# Mutating a nanobody against glutaredoxin 2

The target was glutaredoxin 2 from Zetaproteobacteria, possibly a single domain of it: MSTTTPLLPHIQMMSRRDCCLCDDAGAVITAAAEQGWCTWESINVEQDKGLLLRYGMDVPVLVSEGEVLFKHRVTAEQLESALLEIADRGREAA

The starting nanobody, numbered sequentially along its chain, was: QVQLQESGGGLVQAGGSLRLSCAASGTIISSADNGWYRQAPGKEREFVAAIFSSGITVYADSVKGRFTISRDNAKNTVYLQMNSLKPEDTAVYYCAVRVSSRSTNEPKSYWGQGTQVTVSS

Computed backbone of the complex, before any changes:
Amino acid sequence: MSTTTPLLPHIQMMSRRDCCLCDDAGAVITAAAEQGWCTWESINVEQDKGLLLRYGMDVPVLVSEGEVLFKHRVTAEQLESALLEIADRGREAA
Amino acid sequence: QVQLQESGGGLVQAGGSLRLSCAASGTIISSADNGWYRQAPGKEREFVAAIFSSGITVYADSVKGRFTISRDNAKNTVYLQMNSLKPEDTAVYYCAVRVSSRSTNEPKSYWGQGTQVTVSS
Repeated sequence: MSTTTPLLPHIQMMSRRDCCLCDDAGAVITAAAEQGWCTWESINVEQDKGLLLRYGMDVPVLVSEGEVLFKHRVTAEQLESALLEIADRGREAA
Repeated sequence: QVQLQESGGGLVQAGGSLRLSCAASGTIISSADNGWYRQAPGKEREFVAAIFSSGITVYADSVKGRFTISRDNAKNTVYLQMNSLKPEDTAVYYCAVRVSSRSTNEPKSYWGQGTQVTVSS
């Protein structure tokens, strides 16, 4: 048995400057992270034209390990459910 | 209500140029993402170019270097300058505007009626 704690889910939020929905989603993710449910980072897609083309009209896009979890909006309840599923998959795979 | 009116299409010989215009009303294009799409007969609509609210532009590989998207905020109009036209550029061109705000349940895409571009060899 490993003595390390399980890794927390990590969320990459694809975002843009002047994006009110991104601000709203960021607040939801911040609250989850403060409760210890995840780590996260905001990725400004405007700094990479490939990301901008892929995600720019859909921001915010929440991605974990290459999988899109949510687009546009997320509630705290939706995020918590998704994070629990990711954590459960990680424990079972280990 | 958001309305988009494309103009500037027509028949042109290969190697020629056209400038498409998309006049918008009911939204402010500088605060939205704006794009051009095209659809040839029997094919799916495909992305051509976009100008984001930030002013950053992106292009499909097939048009990069030949087409330029721009906008005139004072006229609330988006343009597509098409140079070095090829027969494979023949299509109906659609202007699109994507609006996102807290007042909508999801981002909204608005489309014009389209303008025909025909490039003859």

Every structure and binding outcome here came from prediction, and none was measured.

Trial 1. F52→Q + S101→M changed two binder loops. F52, in CDR2, had packed against the target's R16, L52, G56 and M57, while S101, in CDR3, made a backbone hydrogen bond with target R73. Predicted binding was much weaker, and the variant had no reliable placement. Polar glutamine probably could not replace a ring on that largely nonpolar patch, though the methionine may have contributed.

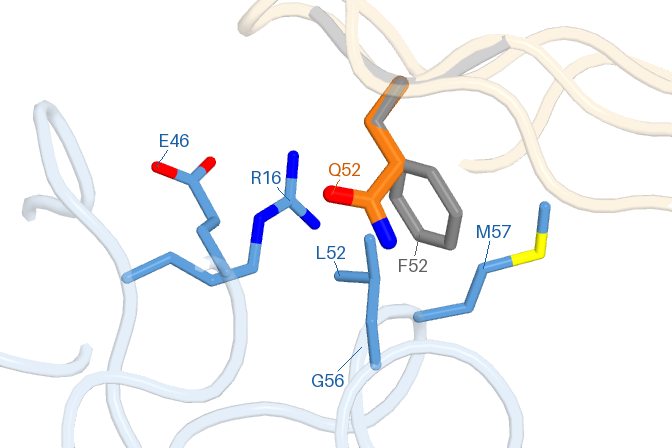
F52→Q overlaid on the earlier pose, with the old side chain gray, the new one orange and target R16, E46, L52, G56 and M57 blue. Here and below, any dashes link polar atoms that lie close in one sampled model; a bond that most other predictions lack is treated as absent in the text.

Trial 2. S101→D + T104→V altered two CDR3 residues that had made backbone hydrogen bonds with the target's R73. Predicted binding was about the same, and neither mutation was kept. V104 retained its bond, which suggested that threonine's hydroxyl was dispensable. D101 only grazed R73 and formed no salt bridge, despite their opposite charges.

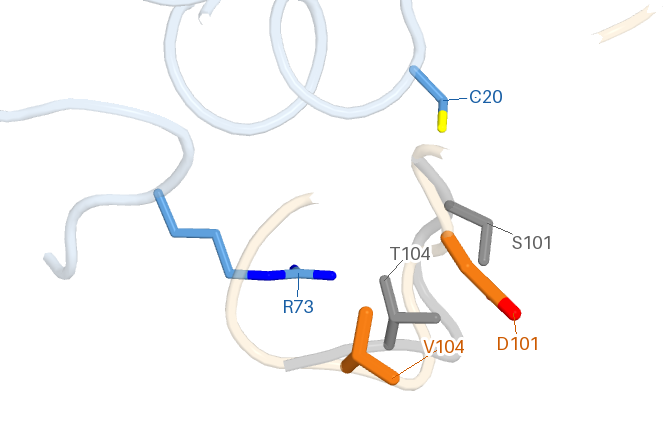
S101→D + T104→V near target C20 and R73.

Trial 3. P107→L + S109→W, both in CDR3, replaced a proline resting on the target's H72 and a serine with no steady contact. The pair weakened predicted binding and left the pose uncertain. Proline restricts the backbone, so leucine may have loosened the loop, or the bulky tryptophan may have disturbed it.

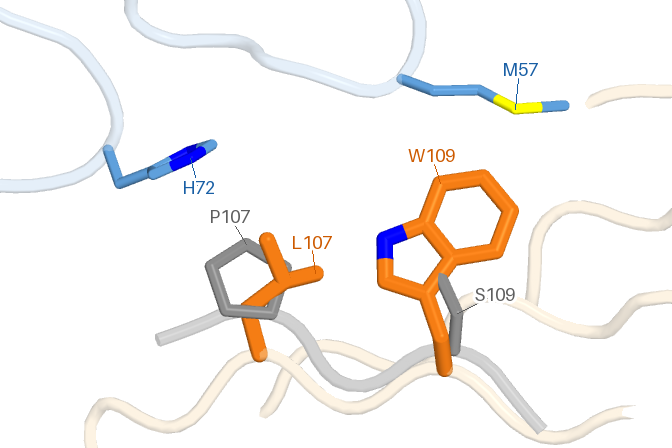
P107→L + S109→W overlaid near target M57 and H72.

Trial 4. D33→S + S54→N involved CDR1 and CDR2. D33 had formed a salt bridge with the target's R16 and packed on its M57, and S54 had hydrogen-bonded to its E46. Predicted binding came out much weaker, with no dependable pose. Serine has no charge to offer an arginine, a plausible cause that could not be separated from the change at 54.

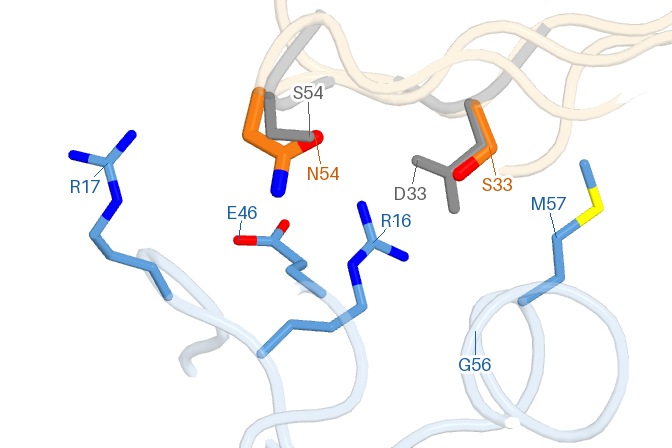
D33→S + S54→N overlaid near target R16, E46 and M57.

Trial 5. D33→Y + I56→L exchanged the aspartate paired with the target's R16 and a CDR2 isoleucine lying against its E46 and L52. The result was far weaker predicted binding and an unresolved placement. Leucine is a mild substitute for isoleucine, so suspicion fell on the tyrosine, which removed a charge and added bulk.

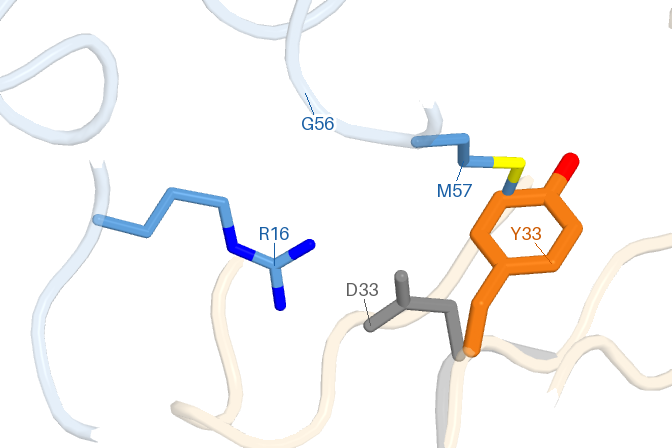
D33→Y overlaid near target R16, G56 and M57.

Trial 6. S31→I + N105→R changed a CDR1 serine without a steady partner and a CDR3 asparagine that just brushed the target's R73. Predicted binding weakened sharply, and no trustworthy pose emerged. The sparse original contacts did not explain this, although a new arginine might have been repelled by R73.

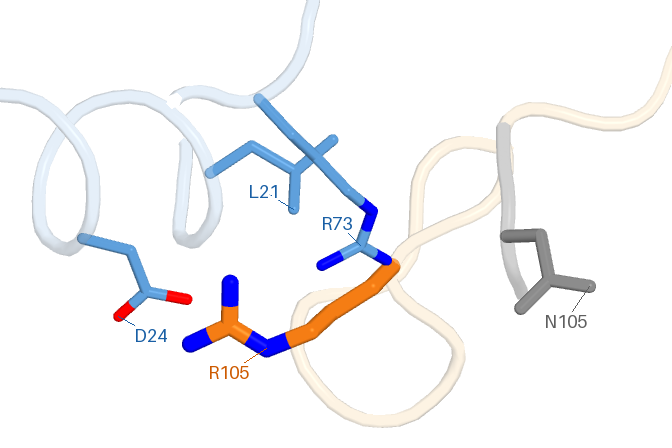
N105→R overlaid near target L21, D24 and R73.

Trial 7. D33→N + V58→I swapped the partner of target R16 for its amide and enlarged a CDR2 valine that packed on target K49 and L52. Predicted binding was much weaker, with the nanobody's position unsettled. Asparagine keeps roughly the shape of aspartate without its charge, which pointed toward the salt bridge, though isoleucine could also have crowded the target's helix.

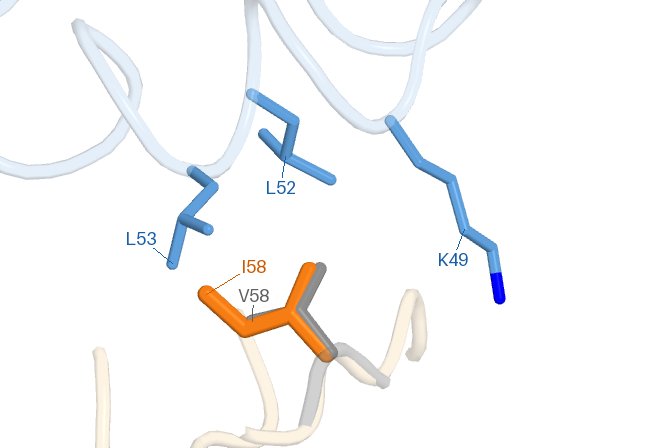
V58→I overlaid near target K49, L52 and L53.

Trial 8. F52→Y + S54→H, both in CDR2, added a hydroxyl to the ring on the target's L52, G56 and M57 and replaced the serine bonded to its E46. Together they made predicted binding far weaker and the pose unreliable. The ring survived, so either the hydroxyl or the larger histidine may have been hard to accommodate.

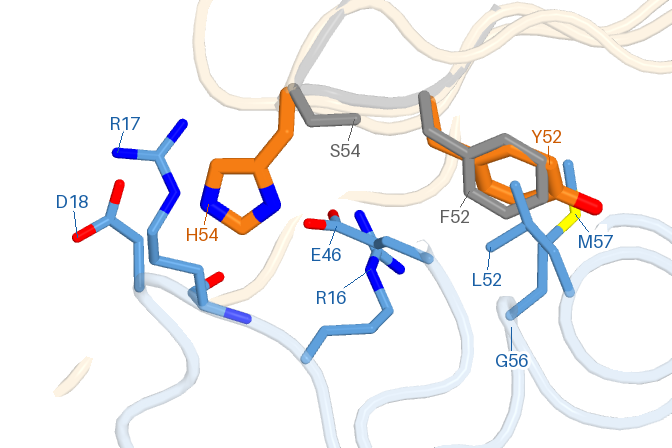
F52→Y + S54→H overlaid near target R16, E46, L52 and M57.

Trial 9. D33→N + R98→T neutralized two binder charges. D33 had paired with target R16, while R98, in CDR3, had formed a salt bridge with target D58, packed on M57 and hydrogen-bonded to that methionine's backbone. Much weaker predicted binding followed, without a credible pose. Losing the partners for both target charges was the likely reason.

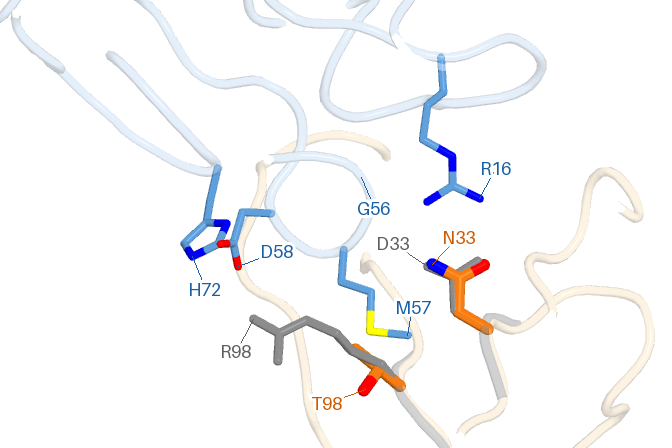
D33→N + R98→T overlaid near target R16, M57 and D58.

Trial 10. F52→M + R98→V replaced two binder residues that both leaned on the target's M57. Predicted binding was again far weaker, and the placement was doubtful. Both substitutes were hydrophobic, but that was apparently not enough: methionine lacks a flat ring, and valine lacks arginine's reach and charge.

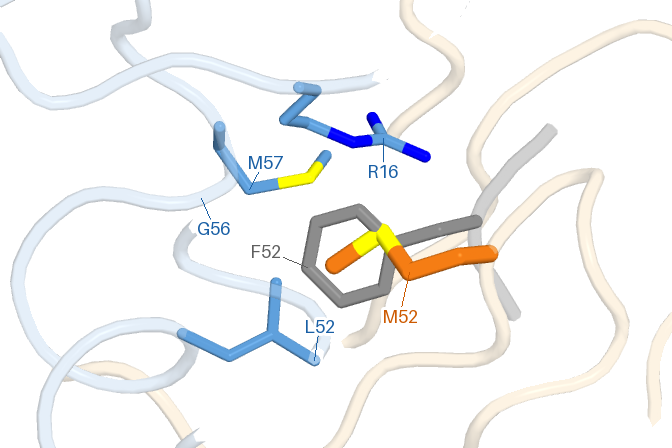
F52→M near target R16, L52, G56 and M57.

Trial 11. R98→F + N105→H put rings in place of the arginine engaging target M57 and D58 and the asparagine at the edge of target R73. The variant had weaker predicted binding and no well-defined pose. Phenylalanine could in principle pack on methionine, but its side chain could supply neither the hydrogen bond nor the salt bridge, which may explain the loss.

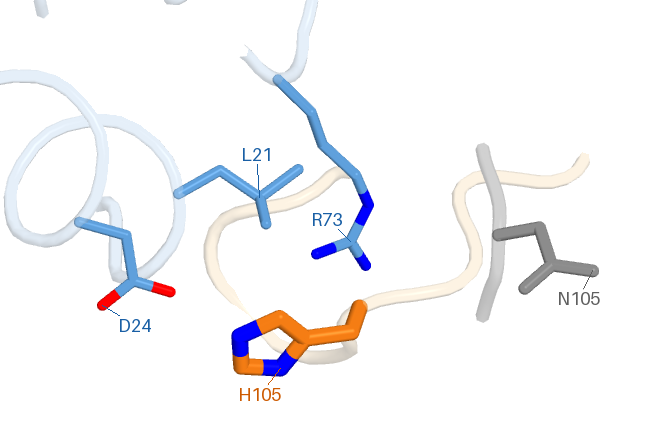
N105→H overlaid near target L21, D24 and R73.

Trial 12. F52→D + R102→K changed the ring over the target's L52 and M57, along with a CDR3 arginine. R102 had packed on target C20, formed a salt bridge with D24 and made a backbone hydrogen bond with R73. Predicted binding became much weaker, leaving the pose in doubt. Lysine preserved the positive charge, so placing aspartate on a nonpolar patch seemed the costlier change.

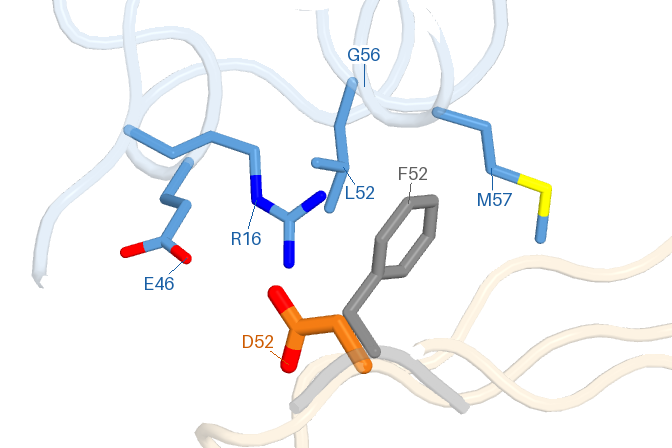
F52→D overlaid near target R16, E46, L52 and M57.

Trial 13. T104→P + P107→V introduced a proline where CDR3 made a backbone bond with target R73 and removed the one against target H72. This gave far weaker predicted binding and no reliable placement. Valine had been tolerated at 104, but proline has no backbone NH and limits the chain's angles. Either mutation could have reshaped the loop.

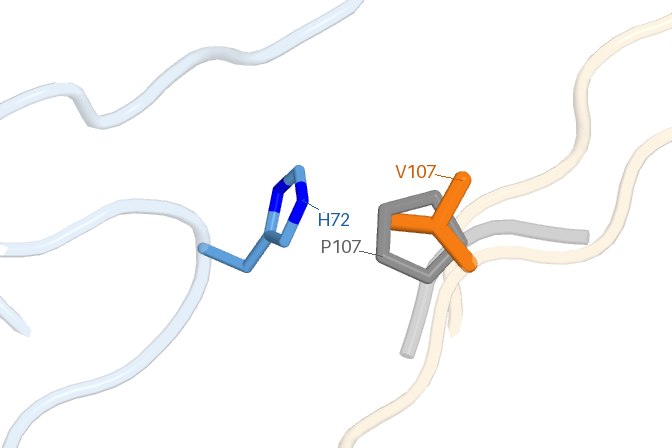
P107→V overlaid near target H72.

Trial 14. R98→E + R102→K replaced the arginines paired with the target's D58 and D24, respectively. Predicted binding was much weaker, and the arrangement of the complex was uncertain. Glutamate would have brought a negative charge toward D58, probably turning attraction into repulsion. The lysine's share remained unknown.

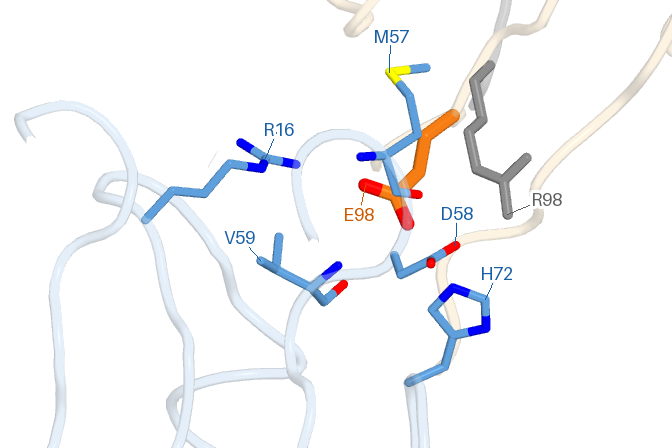
R98→E near target R16, M57, D58 and V59.

Trial 15. F52→L + V58→L altered two CDR2 residues that both packed on the target's L52. Predicted binding turned far weaker, with no convincing pose. Both positions stayed nonpolar, which suggested that side-chain shape mattered at one or both of them.

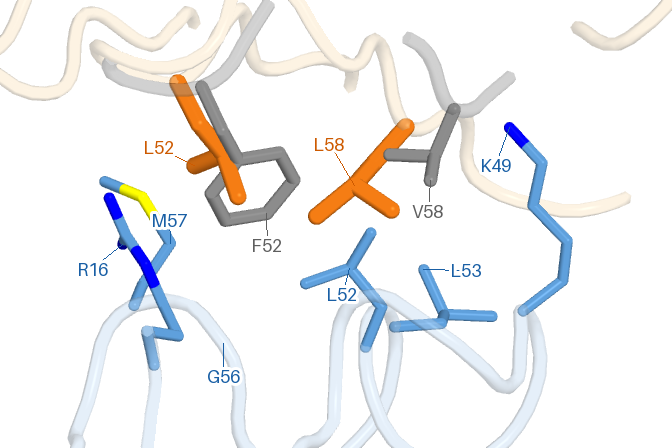
F52→L + V58→L overlaid near target K49, L52, L53 and M57.

Trial 16. S103→R + K108→Y changed two CDR3 residues with no steady target contact. Predicted binding was stronger, and this became the best design so far. R103 made a backbone hydrogen bond with target R73, while Y108 hydrogen-bonded to target H72 and packed on both. Tyrosine suits such neighbors, offering a flat face and a hydroxyl without lysine's positive charge, though either mutation could have driven the gain.

Elsewhere, binder A50 and V58 gained packing on target M57 and L53, respectively. Binder I56 lost touch with target E46, R102 lost its bond with target R73, and R98 gave up its salt bridge and lay near the like charge of target R16.

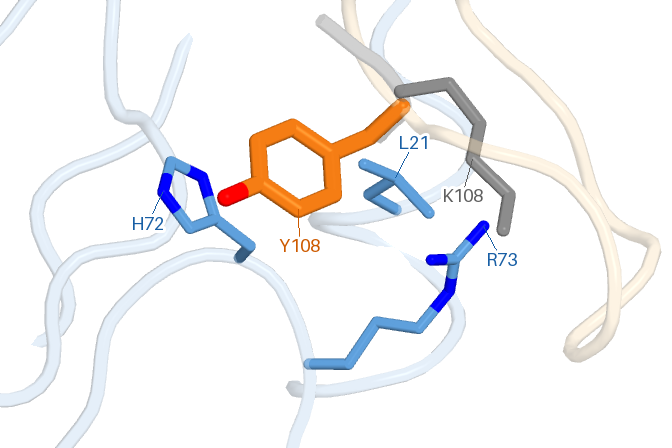
K108→Y near target L21, H72 and R73, with the old binder overlaid on the new pose.

Trial 17. I56→L + S100→Q was made on that new design, where I56 packed on target L52 and S100, in CDR3, only skimmed target D18 and C20. The pair strengthened predicted binding and was carried forward. L56 reached both E46 and L52 on the target. Q100 hydrogen-bonded to the backbone of target D18, C20 and L21 and packed on C19 and C20, so its longer polar side chain plausibly spanned a gap that serine could not. Leucine's presence here also supported blaming D33→Y in trial 5.

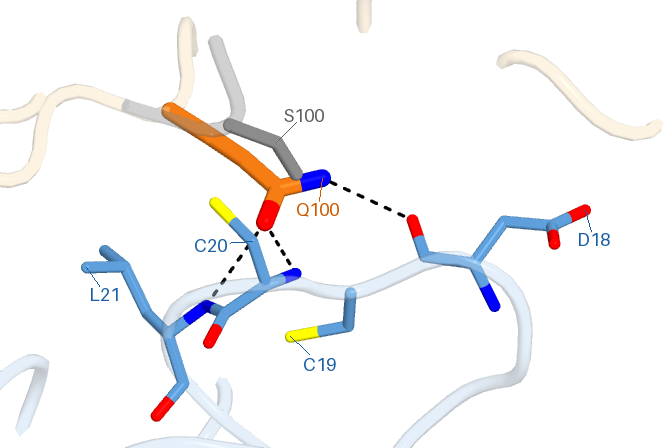
S100→Q near target D18, C19, C20 and L21.

Trial 18. F52→L + R98→Y revisited the ring on the target's R16, L52, G56 and M57, plus an arginine that now packed on target M57 and V59, bonded to the V59 backbone and sat close to R16. Predicted binding was much weaker than for the best design so far, with no secure pose. Any relief from charge repulsion was apparently outweighed by lost fit at one or both positions.

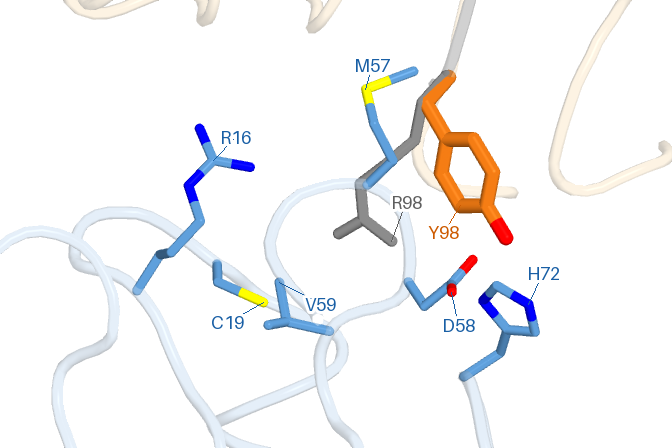
R98→Y overlaid near target R16, M57, D58 and V59.

Trial 19. G35→P + T57→Y replaced a CDR1 glycine that scarcely met target M57 and a CDR2 threonine with a backbone hydrogen bond to target K49. Stronger predicted binding made this the best design so far. P35 packed on target M57, as did the binder's framework residue F47, while Y57 simply kept the backbone bond. Binder R98 left the target's R16 and V59 and regained its bond to the M57 backbone and its salt bridge with D58. Proline may have filled space around the methionine, but its effect was not isolated.

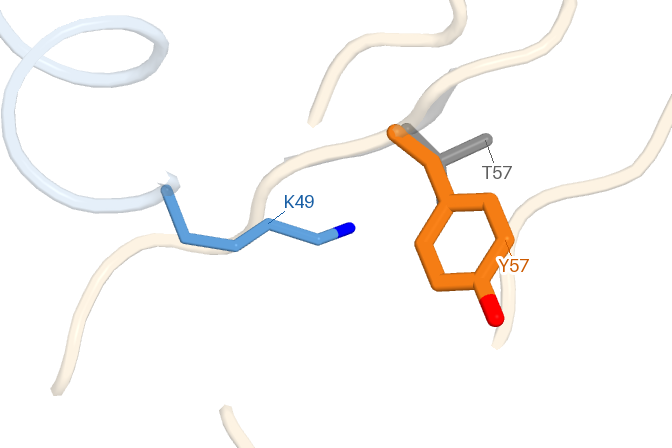
T57→Y near target K49.

The best design overall carried G35→P + I56→L + T57→Y + S100→Q + S103→R + K108→Y. Its predicted binding was much stronger than the starting nanobody's, with moderate confidence in the interface.

Its sequence was: QVQLQESGGGLVQAGGSLRLSCAASGTIISSADNPWYRQAPGKEREFVAAIFSSGLYVYADSVKGRFTISRDNAKNTVYLQMNSLKPEDTAVYYCAVRVQSRRTNEPYSYWGQGTQVTVSS

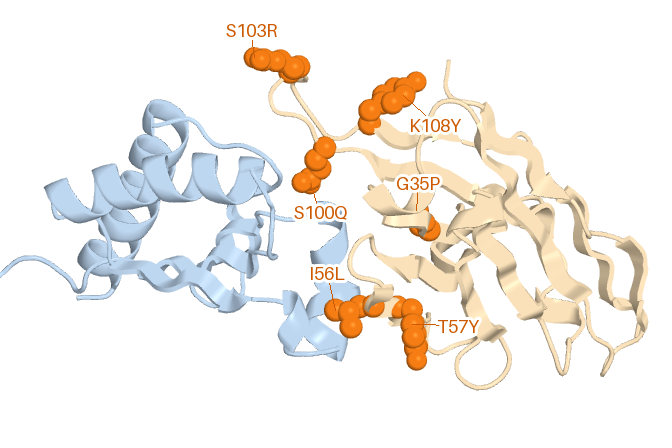
The final complex, with the target pale blue, the binder pale orange and side chains that differ from the start as orange spheres.

The predictions favored close, largely nonpolar packing around the target's M57, L52 and L53. Binder F52 covered the first two, with P35, F47 and A50 also on M57, and L56 and V58 on L52. F47 and V58 reached L53. Around this patch they favored matched charges: binder D33 for target R16, R98 for D58 and R102 for D24.

Along CDR3, the models favored a loop able to make backbone hydrogen bonds with target R73, through binder positions 101, 102, 104 and 105, with P107 against target H72. A long polar residue suited position 100, although Q100 ended up packing on target L21 and bonding to the V59 backbone. R103 and Y108 had no steady contacts in the final model, so their roles were less certain.

The predictions argued against replacing binder D33, F52, R98 or P107, and against even lysine at 102, since every variant that did so had weaker predicted binding. Mutations always came in pairs, so that evidence was strongest for the repeatedly varied 33, 52 and 98. They favored keeping those anchors and adding contacts from nearby positions that had made few.